# Substitutions in a nanobody against a bacterial enamine/imine deaminase

The target was a bacterial enamine/imine deaminase. The site combined a helical patch near its N-terminus with neighboring loops, mixing aromatic, aliphatic and charged side chains.

Target sequence: MTSNEPPFNWGVPWEDAYGFDQAQQVGDTVYISGQLPHDDKGLVGEGDLGKQLESTFEHLDGVLEHFGATRRQVVQTTVILVDLRENFDAAAAAHRAYFAGRRPTSTTFGVVDLAIPGQLVEISAVVRLDLPR

Starting nanobody (VHH): EVQLVESGGGVVQPGGSLRLSCAASGFTFSDYNMYWYRQAAGIERELIASIYTDGGTRYVDSVKGRFTISRDNSENTMYLQMNSLRAEDTGLYYCAAFNLKLFGSDEWIYWGQGTLVTVSS

Predicted complex (target, then binder):
């Protein structure tokens, strides 16, 4: 028997403006939208990839906590970077540290721009709640 | 200086009504989509209703038919008429202003401080 939780949202207007949820659980799987380096007022860490990575992973942690999940239950990430060649090593190091307990599958690619002017990173994820915590 | 000030909250019995207001200043109100959010203790803030610059509206299923959002651009004020109130409607109600054209700027989003609605017998 599959149970569906209500979708998860941060409660910010761009969820309505773009017509999406931050995360949806279907059965044992949680699908997580690309997490952004933001707060209630906008971009965090403009010009500073390190701060943007920190904020993005903090948001991912918040989604995981909402569903009672841990980083060890993440099975897939997609990492999207502006200026891939310049930013790859720092993003890879942060991703490796975040998933030190269990490695997900992952795709990383570069783009010209992301949704928020000045945004350098965005990370989406898929979680399996039936994996060990 | 930008301000969004909610008012009209209070204590009401189930089945009752309240009308919330959000008075805006310091920005071009007619350029912004306006929103009501609510936050109950122990849960994440949730969208309740939206009213767009063209006058279009959107409601979450739990309030459809009971709540009505409206705006008066000449008074820089948004309203939420809440009818047939239920205990689960209890929470802190926030207004927000959002301009997608200014996405990522200092002016793209503004928040109010909230007004408390308590539905209890």
């Amino acid at each position: 028997m599959t149970s569906n939780e209500p979708p998860f949202n941060w409660g910010v207007p761009w969820e309505d403006a773009y017509g999406f949820d931050q995360a949806q659980q279907v059965g044992d799987t949680v699908y997580i939208s690309g997490q952004l380096p933001h707060d209630d007022k906008g971009l965090v860490g403009e010009g500073d990839l390190g701060k943007q990575l920190e904020s993005t992973f903090e948001h991912l942690d918040g989604v995981l906590e909402h569903f009672g999940a841990t980083r060890r239950q993440v099975v897939q990430t997609t990492v999207i970077l502006v200026d891939l060649r310049e930013n790859f090593d720092a993003a890879a190091a942060a991703h490796r540290a975040y998933f030190a307990g269990r490695r997900p599958t992952s795709t990383t690619f570069g783009v010209v721009d992301l949704a928020i002017p000045g945004q350098l990173v965005e990370i989406s994820a898929v979680v399996r709640l039936d994996l060990p915590r | 200086e930008v301000q969004l000030v909610e008012s009209g909250g209070g204590v009401v019995q189930p089945g009752g009504s309240l009308r919330l207001s959000c008075a805006a200043s310091g920005f071009t109100f007619s350029d912004y989509n306006m929103y009501w959010y609510r936050q109950a203790a122990g849960i994440e803030r949730e969208l309740i209703a939206s009213i767009y610059t063209d006058g279009g509206t959107r409601y979450v299923d739990s309030v459809k038919g009971r709540f009505t959002i409206s705006r008066d651009n000449s008074e820089n004020t948004m309203y939420l008429q809440m009818n047939s109130l239920r205990a689960e409607d209890t929470g802190l109600y926030y207004c927000a202003a959002f301009n997608l054209k200014l996405f990522g700027s200092d002016e793209w989003i503004y928040w109010g401080q909230g007004t408390l609605v308590t539905v209890s017998s």

All structures and binding effects here were computed, and none was tested experimentally. Numbering runs sequentially along each chain rather than following an antibody scheme.

Initially, the binder's Y35, Y52 and R58 made polar contacts with target D16, while its framework R45 formed a salt bridge with target D40. CDR3 lay across target P13, W14 and Y18 and reached the adjoining loops.

## Mutant 1: N33D, L100D and G104P

In CDR1, N33 had no stable target contact. In CDR3, L100 rested against target Y18, and G104 grazed target I116 and P117.

The mutant was superior to the start by the score and became the current lead, carrying all three substitutions forward. D33 stayed off the interface, D100 still met target Y18, and P104 settled against target P117. Proline may have stiffened the loop, but this comparison could not apportion credit.

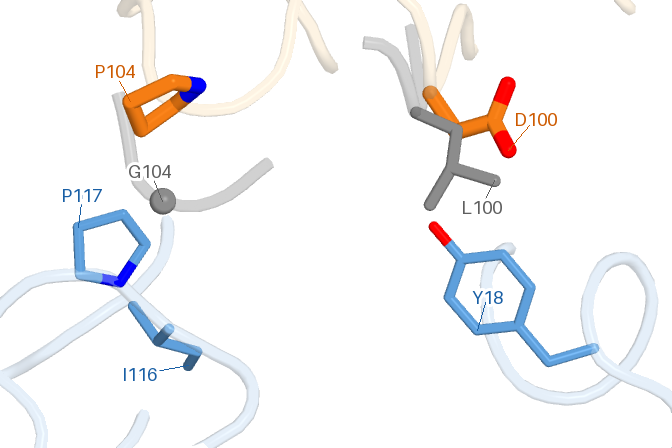
L100D and G104P are shown with old side chains gray, new ones orange, and target Y18, I116 and P117 blue. Only one of the repeated predictions is pictured each time, with dashes for its possible hydrogen bonds; the text counts only contacts that most of the models share.

## Mutant 2: I109P

CDR3 residue I109 lay against target P13 and W14. By the score, proline proved far superior, and this mutant became the current lead.

P109 kept the same partners, but nearby contacts shifted. Binder F103 moved from target I116 and P117 to W14 and Y18, binder P104 reached target I116, and binder W111 lost a hydrogen bond to the target D40 backbone. Proline restricts backbone rotation, so it probably favored a better-fitting loop shape.

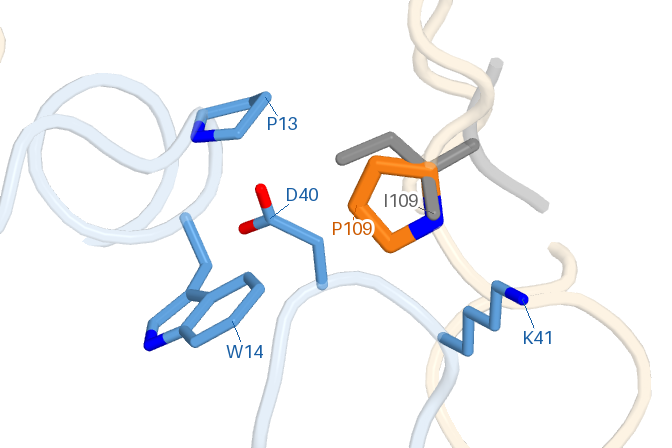
I109P appears with target P13, W14, D40 and K41.

## Mutant 3: A96Y, F103V and S105V

Within CDR3, A96 brushed target P13, F103 contacted target W14 and Y18, and S105 skimmed target P117.

This combination scored as far inferior to the current lead. It could not be placed reliably on the target, so crowding by tyrosine and loss of the phenylalanine ring were only possible explanations.

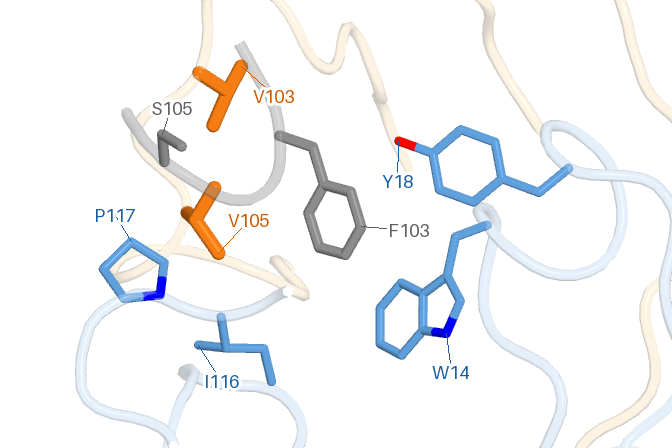
F103V and S105V are overlaid on the earlier pose, beside target W14, Y18, I116 and P117.

## Mutant 4: P109L

P109 sat against target P13 and W14. Replacing it gave a far inferior score.

Leucine touched both residues too, but binder F103 returned to target I116 and P117, and binder P104 lost target I116. This reversal supported the idea that proline mattered through loop shape.

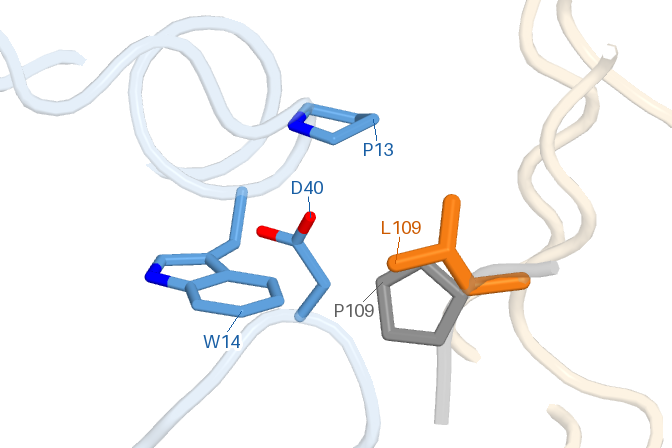
P109L is drawn near target P13, W14 and D40.

## Mutant 5: Y35T, F98L and P104T

Y35 in CDR1 touched target P13 and hydrogen-bonded to target D16. In CDR3, F98 covered target P13, W14 and A17, while P104 met target I116.

The result was far inferior by the score. Neither threonine held a stable contact, and L98 reached only target P13. The helix was probably less well covered, although no single substitution could be blamed.

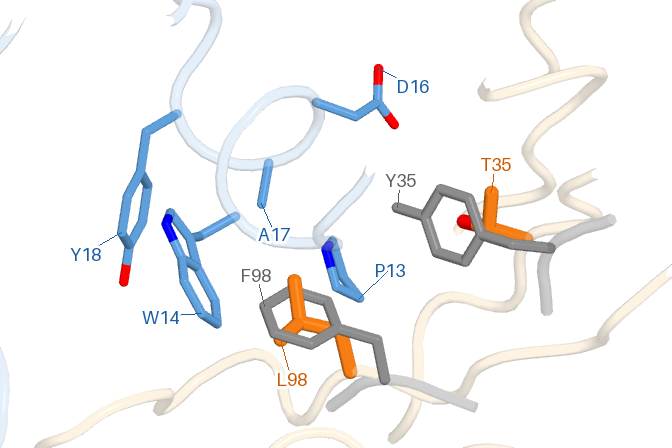
F98L and Y35T appear with target P13, W14, D16, A17 and Y18.

## Mutant 6: W108I

W108 in CDR3 nestled among target W14, H38, K41, G42 and I116, and hydrogen-bonded to the backbone of target D39 and D40.

Isoleucine left the design far inferior by the score. It only grazed target D40, K41 and G42, suggesting that a short, branched side chain could not span the space the indole had filled.

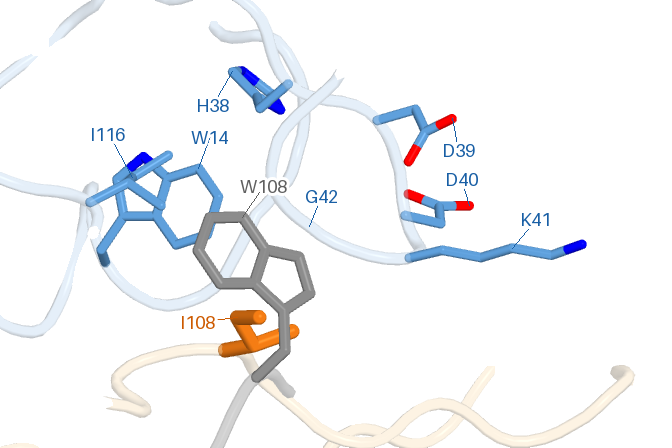
W108I is shown among target W14, H38 through G42, and I116.

## Mutant 7: D100L, D106G and W108G

In the current lead's CDR3, D100 only brushed target Y18, D106 had no lasting contact, and W108 bridged target W14 and the H38–G42 loop.

By the score, the triple mutant was far inferior. L100 gained packing against target A17 and Y18, but G108 scarcely reached target K41. Losing the indole likely outweighed any gain, and the glycines may also have loosened CDR3.

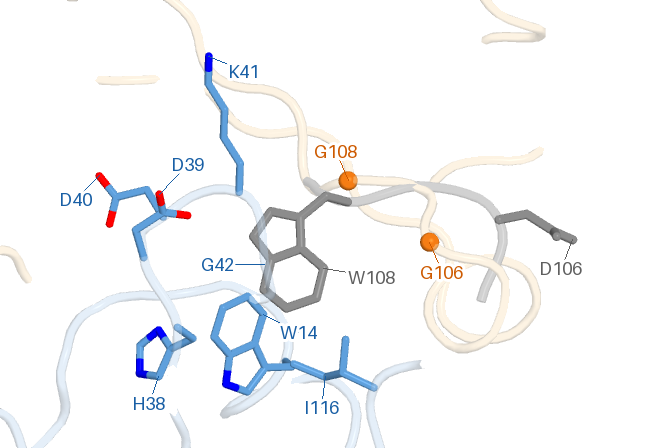
W108G and D106G appear beside target W14, H38 through G42, and I116.

## Mutant 8: W108L

Leucine replaced the tryptophan between target W14 and the H38–G42 loop. The score was far inferior to the current lead's.

L108 retained target W14, K41 and G42, but lost H38, I116 and the backbone hydrogen bonds. Binder F103 also left target W14 and Y18. Hydrophobicity alone seemed insufficient at position 108.

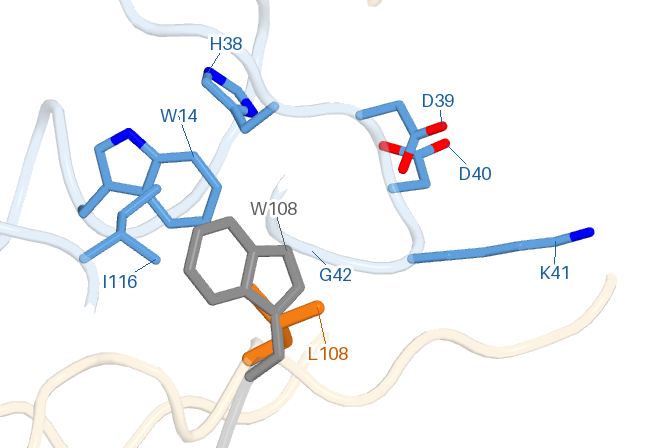
W108L is drawn with target W14, H38 through G42, and I116.

## Mutant 9: P104G

This substitution restored the starting glycine where P104 leaned on target I116. The reversion came out far inferior by the score.

G104 made only glancing contact with target P117, and binder Y35 lost its hydrogen bond to target D16. This isolated the value of P104 in the current lead, plausibly a mix of packing and backbone restraint.

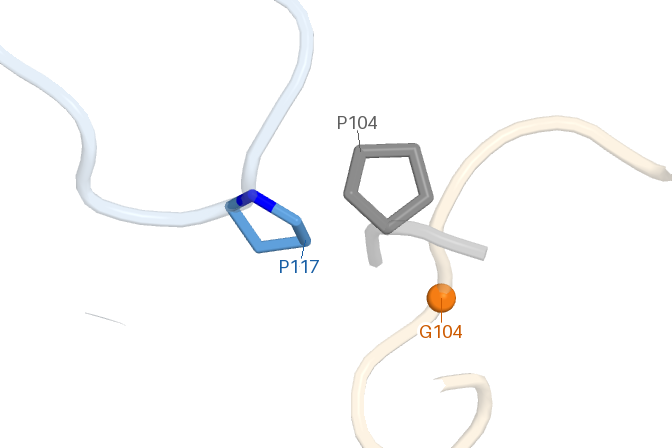
P104G is shown near target P117, with the old binder overlaid on the new pose.

## Mutant 10: F98N

F98 covered target P13, W14 and A17. With asparagine there, the design scored as far inferior.

No dependable pose emerged, so contacts could not explain the result. A small polar amide would presumably suit this nonpolar patch poorly.

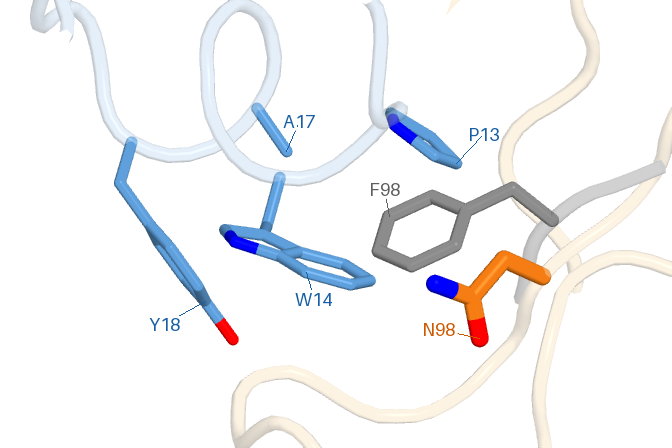
F98N appears with target P13, W14, A17 and Y18.

## Mutant 11: F98I

Isoleucine replaced the same ring over target P13, W14 and A17. It too was far inferior by the score.

I98 kept target P13 and W14 but missed A17, while binder P104 and W111 lost packing against target I116 and D40, respectively. The patch apparently favored phenylalanine's reach and flat face.

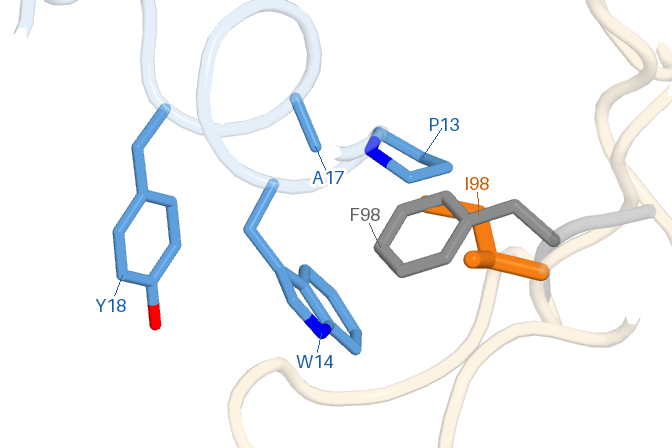
F98I is drawn beside target P13, W14, A17 and Y18.

## Mutant 12: L102R, P104F and W108F

In CDR3, L102 had no persistent contact, P104 touched target I116, and W108 hydrogen-bonded to the target backbone at D39 and D40.

Together the substitutions produced a far inferior score. R102 stayed uninvolved, and F104 met target A115. F108 preserved tryptophan's packing partners without its hydrogen bonds. The missing indole NH may have mattered, but so may the lost proline.

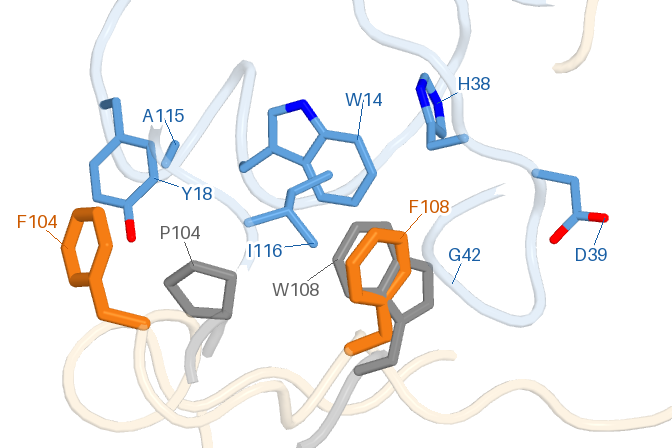
W108F and P104F appear with target residues including W14, H38, D39, A115 and I116.

## Mutant 13: Y35M

Y35 contacted target P13 and D16, hydrogen-bonding to the latter. Methionine was inferior by the score, though less severely than the preceding mutants.

M35 kept target P13 but lost D16, and binder Y37 no longer packed against target V12 and P13. Methionine likely replaced some of the ring's bulk, but offered no hydroxyl for the carboxylate.

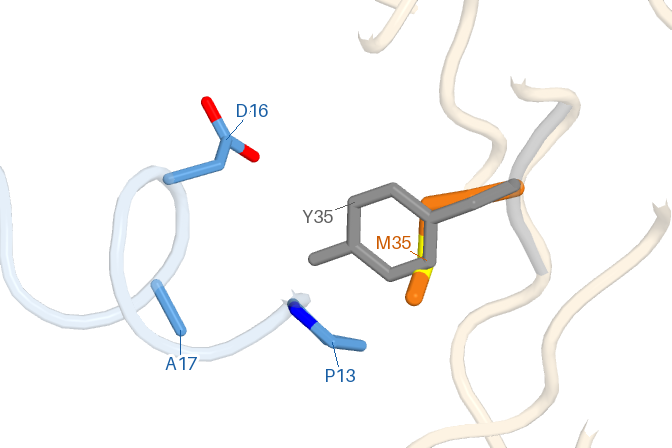
Y35M is shown with target P13, D16 and A17.

## Mutant 14: Y35R, S50I and Y52L

Y35 and CDR2 residue Y52 both hydrogen-bonded to target D16, which binder S50 touched lightly.

The score put this mutant far below the current lead, and its placement on the target was uncertain. Removing the hydroxyls around target D16 was a plausible but unconfirmed cause.

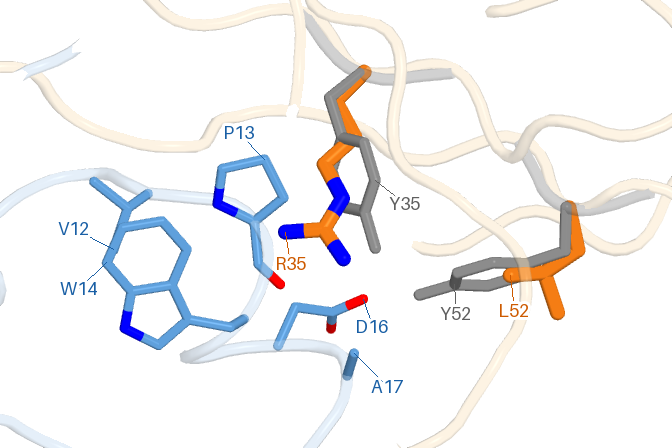
Y35R and Y52L are overlaid on the earlier pose, near target V12, P13, W14, D16 and A17.

## Mutant 15: F103L

F103 rested against target W14 and Y18. Leucine turned out far inferior by the score.

L103 held no stable contact, and neighboring P104 lost target I116. The phenyl ring may have anchored this stretch of CDR3 against the target's aromatic pair.

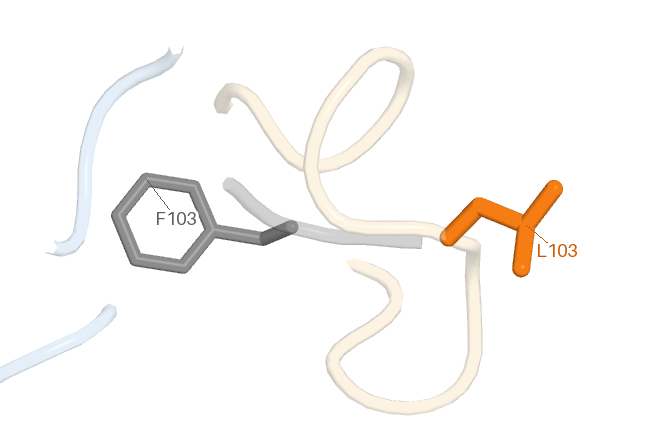
F103L is shown with the old binder overlaid on the new pose and no target residue close enough to draw.

## Mutant 16: W108A

Alanine replaced the tryptophan spanning target W14, I116 and the H38–G42 loop. A far inferior score followed.

A108 touched only target K41, and binder W111 lost its packing against target D40. A methyl group probably left most of the space empty.

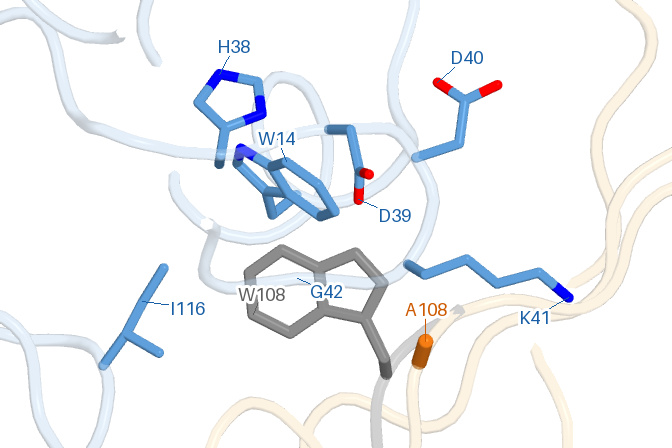
W108A appears among target W14, H38 through G42, and I116.

## Mutant 17: F103Y

This substitution added a hydroxyl to the ring contacting target W14 and Y18. By the score, the mutant was far inferior.

Y103 kept target Y18 but lost W14, and binder P104 left target I116. Binder F98 and D100 gained contact with target Y18 without compensating. Accommodating the hydroxyl may have displaced the loop.

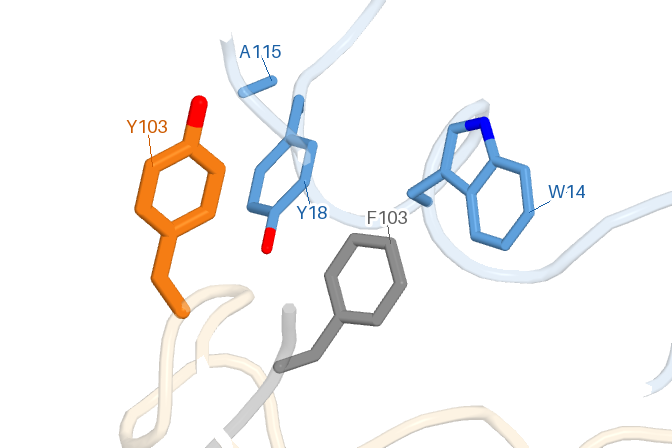
F103Y is drawn with target W14, Y18 and A115.

## The best design and what this target wants

Mutant 2, carrying N33D, L100D, G104P and I109P, was best overall. It was far superior to the start by the score, with a confidently predicted interface.

Final sequence: EVQLVESGGGVVQPGGSLRLSCAASGFTFSDYDMYWYRQAAGIERELIASIYTDGGTRYVDSVKGRFTISRDNSENTMYLQMNSLRAEDTGLYYCAAFNDKLFPSDEWPYWGQGTLVTVSS

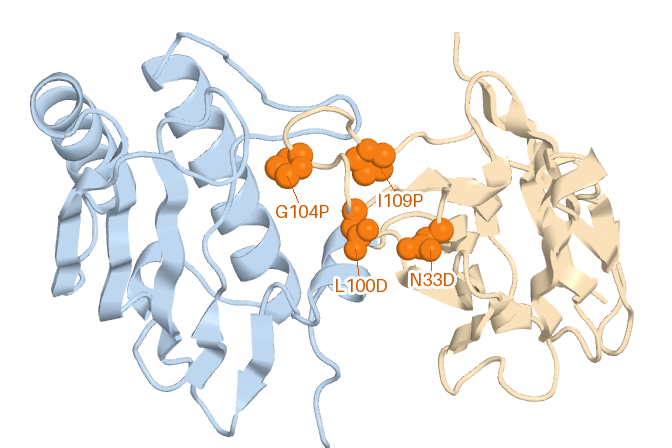
The whole complex shows the target in pale blue and the binder in pale orange, with side chains changed from the start as orange spheres.

The predictions favored an aromatic CDR3, apparently shaped by prolines at 104 and 109. They preferred phenylalanine at 98 over target P13, W14 and A17, phenylalanine at 103 against target W14 and Y18, and tryptophan at 108 for both packing and hydrogen bonds to the target's H38–G42 loop.

Outside CDR3, they favored tyrosine at 35, which joined binder Y52 and R58 in polar contacts with target D16. The binder's framework residues Y37, E44, R45, L47 and W111 also made contact but were never varied, and its D33 and D100 were never assessed alone. For predicted binding, the changes to avoid were shrinking the interface aromatics, adding a hydroxyl at 103, replacing either proline, and removing hydrogen-bond donors around target D16.